User: The target is a DUF2155 domain-containing protein.

Target sequence: MIRKLCLGLALLAAPLQAQEATNTGTGAVLRGLDKLTGRAYDIEMRAGETAQFARTEISLQECRYPEGDPAGDAFAFLTVREAGNAEPVFRGWMIASSPALNAMDHQRYDVWVLRCTTS

Starting binder: QKIKPVSPEEAKKEVAKRYKARTAKDPFAKKAYKKLQKAFGKDEKKIVLLYDFIKNNPDILKDPKKVDKLIKYAKEHPDEFFKPLEELIKKQ

Predicted starting complex, target first:
Amino acid sequence: MIRKLCLGLALLAAPLQAQEATNTGTGAVLRGLDKLTGRAYDIEMRAGETAQFARTEISLQECRYPEGDPAGDAFAFLTVREAGNAEPVFRGWMIASSPALNAMDHQRYDVWVLRCTTS
Amino acid sequence: QKIKPVSPEEAKKEVAKRYKARTAKDPFAKKAYKKLQKAFGKDEKKIVLLYDFIKNNPDILKDPKKVDKLIKYAKEHPDEFFKPLEELIKKQ
């Protein structure tokens, strides 16, 4: 009984050591596009903040980056809402290196992650 | 938070790179985007607007002849195609 419980605790620890190593950034740099004007913007924001980008609100919950290579990729959890709408137009993880996954779908605006910040 | 405009030249390059990369896993989208780049060159605004229109109309996206006809129309009659589309988008 006690030996099986101790073995079970060791097995729980082992999976954590095998997981892909990432670190939490302090925030992110996003790129915003207004498709109508063709103008783009860098949006720097901290984790936990909400930023206004034109008629949208962007909330950044978290940005994670690969340990040892912070410029190599970024994993940002974003929620994007239009003004006056409670339902988000986007909610989920974006991956800087995988533009085809979880792209925002909006007629006028586009937003994607460039990198996490660490300071 | 800080919001800073990107230079027009950098915006065009980054948008072209980003939108091309988005098509990587859809052969129809990849072919359509390549045709748009050939037709409109460095006019990234027209490329993005027309790509979004095509992408949101699967019967056009999946039919190369319809894509070709739409691109030809948009090139030959740009005000007739893009002005109504831009007016609709302005309401966003």

All structures and binding effects here are computed predictions, with no experimental measurements behind them. What does the binder edit p.Lys45Arg do?

Model: Lys45, in the binder's third helix, rests against target Leu36 and hydrogen-bonds to its backbone. The variant ranks better and becomes the running best. Arginine keeps both interactions and also reaches target Thr37 and Gly38, so its broader tip probably covers this loop more fully.

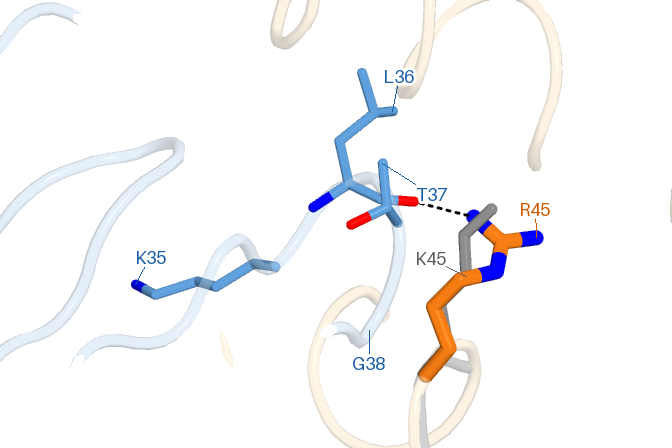
The p.Lys45Arg edit beside target Lys35 to Gly38, with the old side chain gray, the new one orange and target residues blue. In every panel, a dashed line is a polar contact in that particular model; the text goes by what most predictions agree on, which may be fewer bonds.

User: What about p.Ile3Gly, in the binder's N-terminal loop?

Model: Ile3 lies against target Tyr41 and Ile43. Predicted affinity is essentially unchanged, so isoleucine stays. Glycine only grazes the strand, but binder Lys2 now touches target Ile43, and binder Gln1 hydrogen-bonds to the backbone of target Ala54. These adjustments may offset the lost packing.

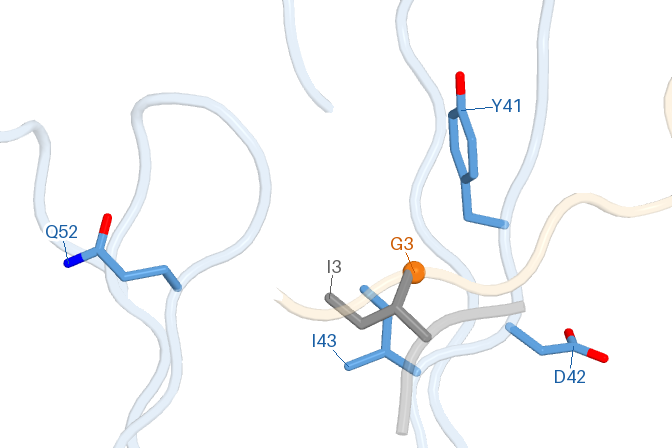
The p.Ile3Gly edit near target Tyr41, Asp42, Ile43 and Gln52.

User: How does p.Lys12Tyr fare?

Model: Lys12, in the binder's first helix, has no consistent target contact. The edit is predicted to stabilize the complex and joins Arg45 in the running best. Tyrosine fits against target Leu33, Lys35 and Gly38 and hydrogen-bonds to the backbones of the latter two. A ring tipped with a hydroxyl seems to suit this mix of nonpolar surface and exposed backbone, outweighing losses elsewhere, such as binder Ile3's contact with target Ile43.

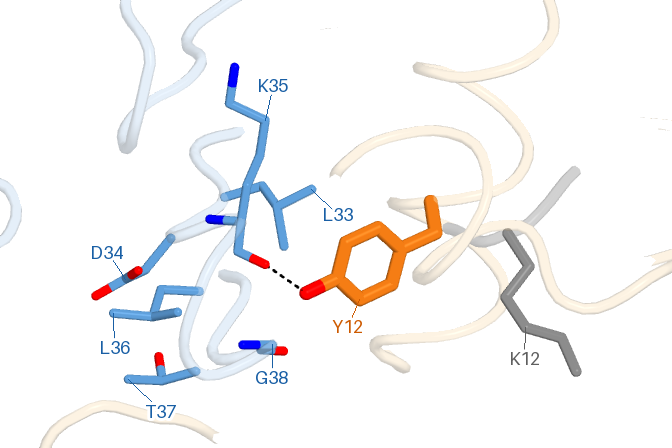
The p.Lys12Tyr edit beside target Leu33 to Gly38, with the old binder laid onto the new pose.

User: And p.Arg18Trp, in the same helix?

Model: Binder Arg18 touches target Pro99, Ala100 and Ala103 and forms a salt bridge with Asp110. The variant is expected to be a much weaker binder and is dropped. Tryptophan meets target Pro99, Ala100 and Trp112 but cannot pair with the aspartate's charge, which is probably the main cost.

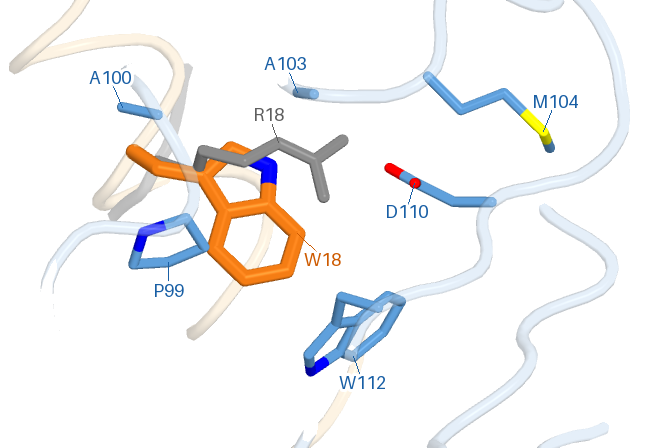
The p.Arg18Trp edit among target Pro99, Ala100, Asp110 and Trp112.

User: What happens with p.Tyr12Met?

Model: Binder Tyr12 spans target Leu33, Lys35 and Gly38. The modelled interface deteriorates sharply, so tyrosine stays. Methionine touches only Gly38, and its flexible chain likely replaces neither the ring's packing nor the hydroxyl's hydrogen bonds.

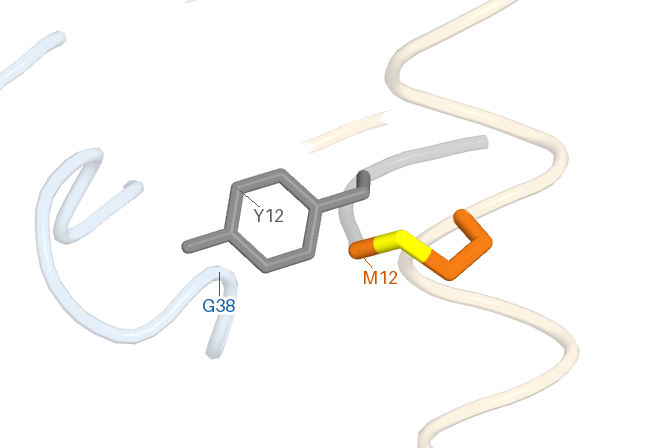
The p.Tyr12Met edit near target Gly38, with the old binder superimposed on the new pose.

User: What does p.Ala11Val do next door?

Model: Binder Ala11 sits against target Leu33. This variant ranks worse and is set aside. Valine contacts target Ala40 instead, and binder Tyr12 also loses Leu33, suggesting that the branched side chain disturbs the helix's close fit.

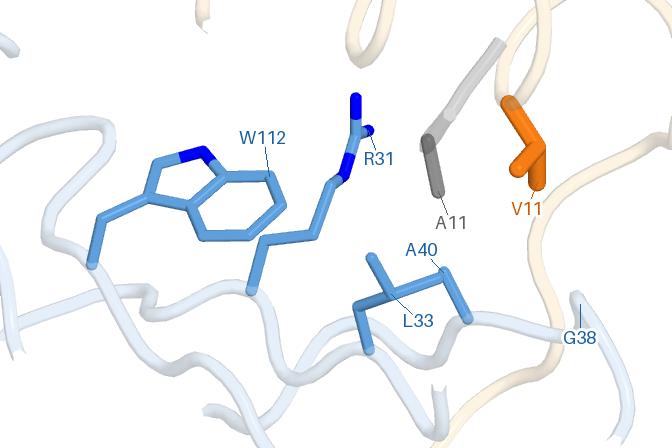
The p.Ala11Val edit among target Leu33, Gly38 and Ala40.

User: And p.Ala11Asn?

Model: The starting point is again alanine against target Leu33. The edit is expected to reduce affinity greatly, and alanine is retained. Asparagine touches target Ala40 and hydrogen-bonds to the Gly38 backbone, while binder Tyr12 loses its hold on target Leu33 and Lys35. As with valine, extra bulk appears to come at the tyrosine's expense.

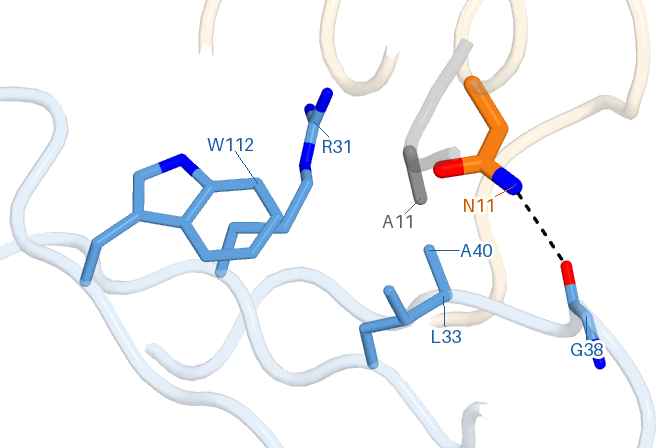
The p.Ala11Asn edit among target Leu33, Gly38 and Ala40.

User: How about p.Glu14Met?

Model: Glu14, in the binder's first helix, lies against target Arg31 and Trp112, with a salt bridge to the former and a hydrogen bond to the latter. The ranking hardly moves, leaving the running best as it is. Methionine still touches both residues, so nonpolar packing may make up for the lost polar bonds.

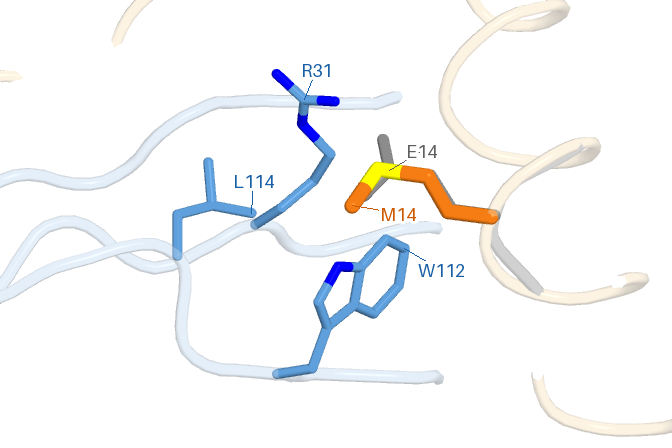
The p.Glu14Met edit beside target Arg31, Trp112 and Leu114.

User: What follows from p.Pro8Leu?

Model: Pro8, early in the binder's first helix, rests on target Gly38. The edit is predicted to destabilize the complex severely and is not kept. Leucine scarcely reaches Gly38, binder Ala11 leaves target Leu33, and binder Tyr12 loses its hydrogen bond to target Lys35. Proline's compact, rigid ring may help seat the helix.

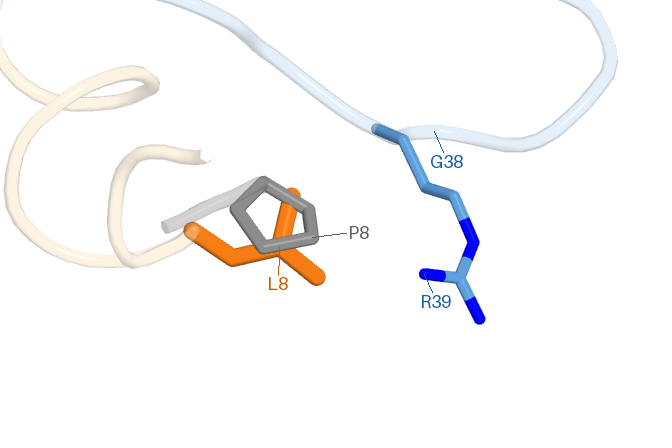
The p.Pro8Leu edit next to target Gly38 and Arg39.

User: What about p.Glu86Lys, in the binder's sixth helix?

Model: In the running best, Glu86 has no lasting target contact. Expected affinity stays about level, and glutamate remains. Lysine leans on target Leu36, but neither this contact nor the reversed charge seems to matter much.

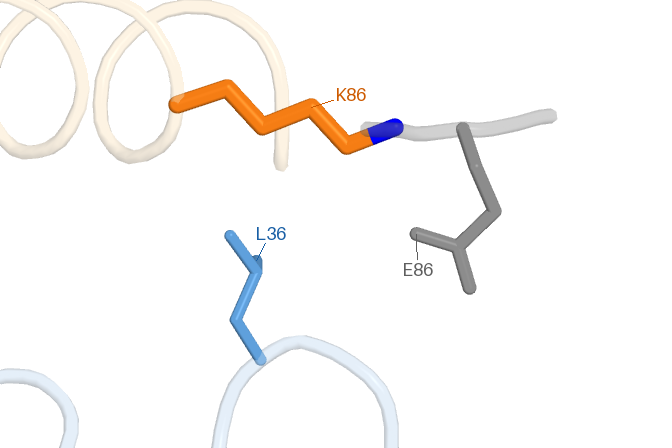
The p.Glu86Lys edit near target Leu36, with the old binder laid onto the new pose.

User: How does p.Tyr12Leu compare with the running best?

Model: Binder Tyr12 covers target Leu33 and bonds to the backbone at Lys35 and Gly38. The variant ranks far worse and is discarded. Leucine finds no stable partner on the target, suggesting that hydrophobicity alone is insufficient here.

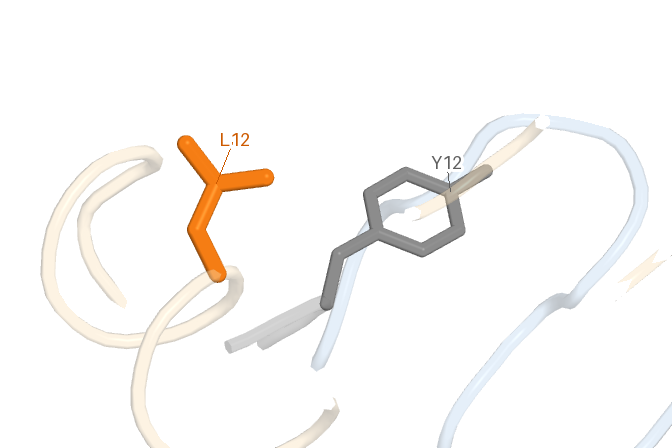
The p.Tyr12Leu edit, with the old binder overlaid on the new pose and no target residue close enough to draw.

User: And p.Val48Asn?

Model: Val48, in the binder's third helix, presses against target Lys35. The modelled interface deteriorates greatly, so valine stays. Asparagine makes no steady contact, and binder Tyr12 loses Lys35 too. Valine probably supports the lysine's hydrocarbon stem, holding this loop where the tyrosine can engage it.

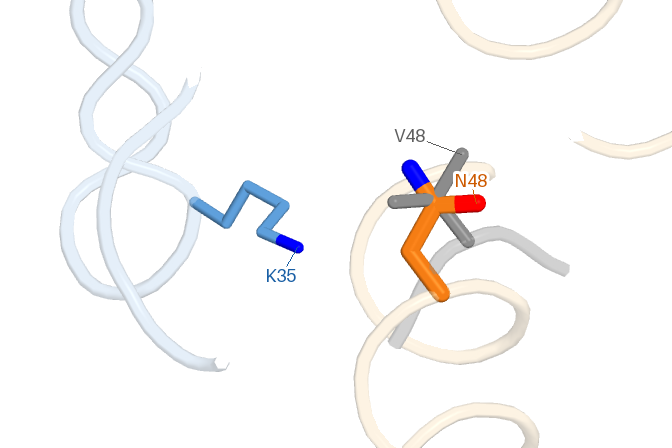
The p.Val48Asn edit beside target Lys35.

User: What does p.Tyr12Ile give?

Model: It replaces the binder ring that contacts target Leu33, Lys35 and Gly38. A much weaker binder is expected, and tyrosine is kept. Isoleucine does not engage the target consistently. Like methionine and leucine, it lacks both ring and hydroxyl, so these variants cannot tell us which feature matters more.

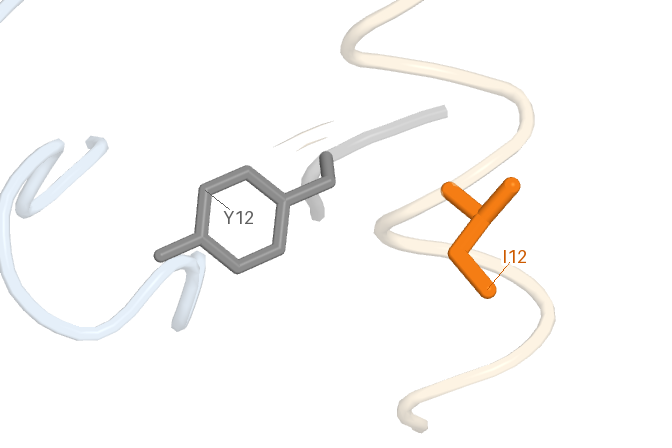
The p.Tyr12Ile edit, with the old binder overlaid on the new pose and no target residue near enough to show.

User: What is the effect of p.Tyr19Arg?

Model: Tyr19, in the binder's first helix, hydrogen-bonds to target Lys35. The edit is expected to reduce affinity sharply and is left out. Arginine gains a salt bridge with target Asp110 but brings its positive charge close to Lys35. That repulsion, together with the lost hydrogen bond, plausibly outweighs the gain.

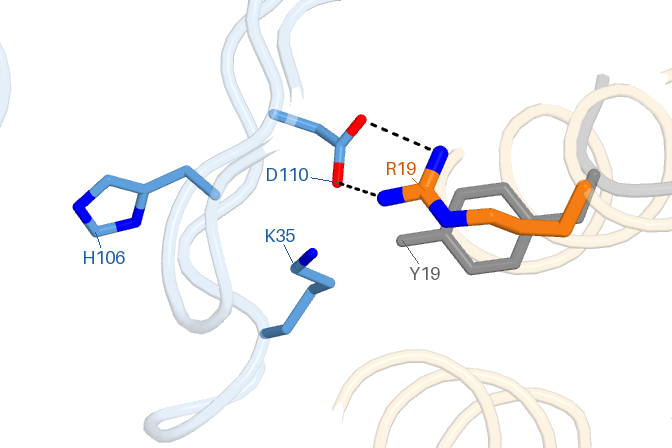
The p.Tyr19Arg edit among target Lys35, His106 and Asp110.

User: How about p.Val6Glu?

Model: Val6, in the binder's N-terminal loop, nestles against target Arg31, Ala40, Tyr41 and Asp42, and its backbone hydrogen-bonds to that of Ala40. The edit is predicted to destabilize the complex greatly, so valine remains. Glutamate forms a salt bridge with target Arg31 but gives up the packing and backbone bond, and binder Gln1 changes partners. The charged side chain seems to pull the loop out of its fit along the strand.

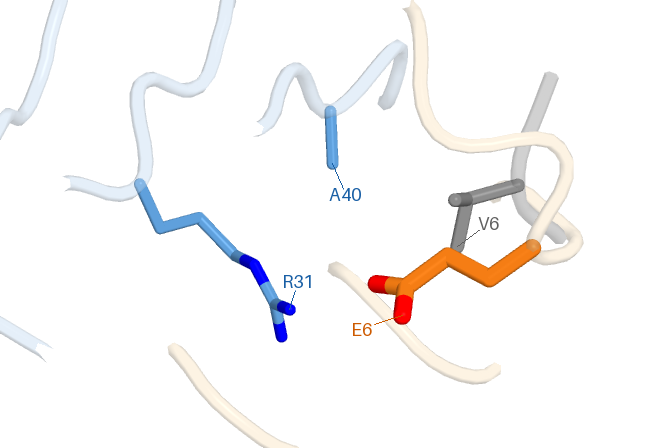
The p.Val6Glu edit near target Arg31 and Ala40, with the old binder superimposed on the new pose.

User: What does p.Ile3Gly do now that Tyr12 is present?

Model: Here binder Ile3 touches only target Tyr41. The modelled interface improves, and this variant becomes the running best. Glycine merely brushes target Tyr41 and Asp42, while binder Gln1 leaves target Met45, Thr50 and Ala51 to lie against Tyr41 and Phe53 and hydrogen-bond to the Gln52 backbone. The same edit is neutral in the earlier design. With its Ile43 contact already gone, isoleucine may now cost less to remove, and glycine may free the terminus to resettle.

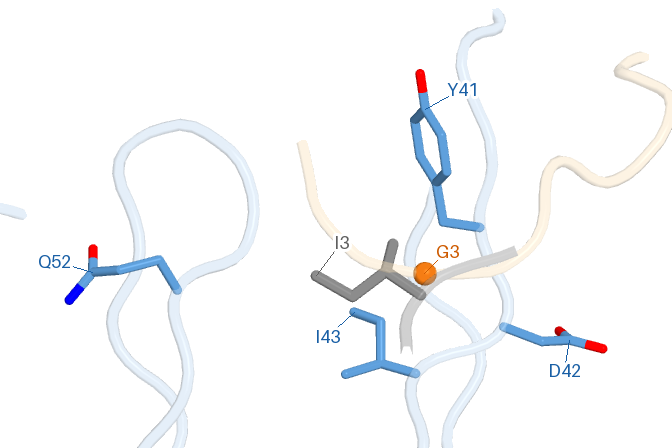
The p.Ile3Gly edit beside target Tyr41, Asp42, Ile43 and Gln52.

User: Which design is best overall?

Model: The one combining p.Lys45Arg, p.Lys12Tyr and p.Ile3Gly. It ranks far better than the start, and its interface is predicted with confidence.

Final sequence: QKGKPVSPEEAYKEVAKRYKARTAKDPFAKKAYKKLQKAFGKDERKIVLLYDFIKNNPDILKDPKKVDKLIKYAKEHPDEFFKPLEELIKKQ

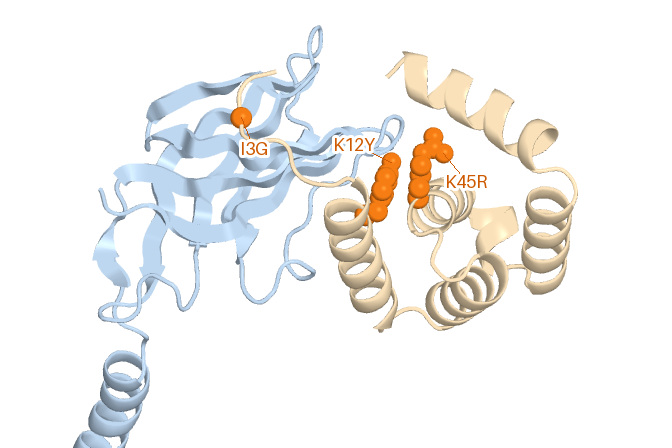
The whole final complex, with the target pale blue, the binder pale orange and side chains that differ from the start as orange spheres.

User: What does this target want from a binder?

Model: The predictions favor a close fit around target Leu33 to Gly38. On the binder, that means tyrosine at 12 for packing and hydrogen bonds to the backbone, a small alanine at 11, proline at 8 and arginine at 45. Target Lys35 is surrounded by the binder's nonpolar Val48 and Leu49, hydrogen-bonding Tyr19 and acidic Asp52, although positions 49 and 52 are untested.

They also favor binder Arg18 opposite target Asp110, and nonpolar binder Val6 along the target strand at Ala40. Glycine at binder position 3 helps in the design carrying Tyr12, while position 14 tolerates methionine and 86 tolerates lysine.

They disfavor aliphatic side chains at 12, added bulk at 8 or 11, tryptophan at 18, polar replacements for the valines at 6 and 48, and positive charge beside target Lys35. In these models, a new salt bridge or hydrogen bond does not repay disrupting those central contacts.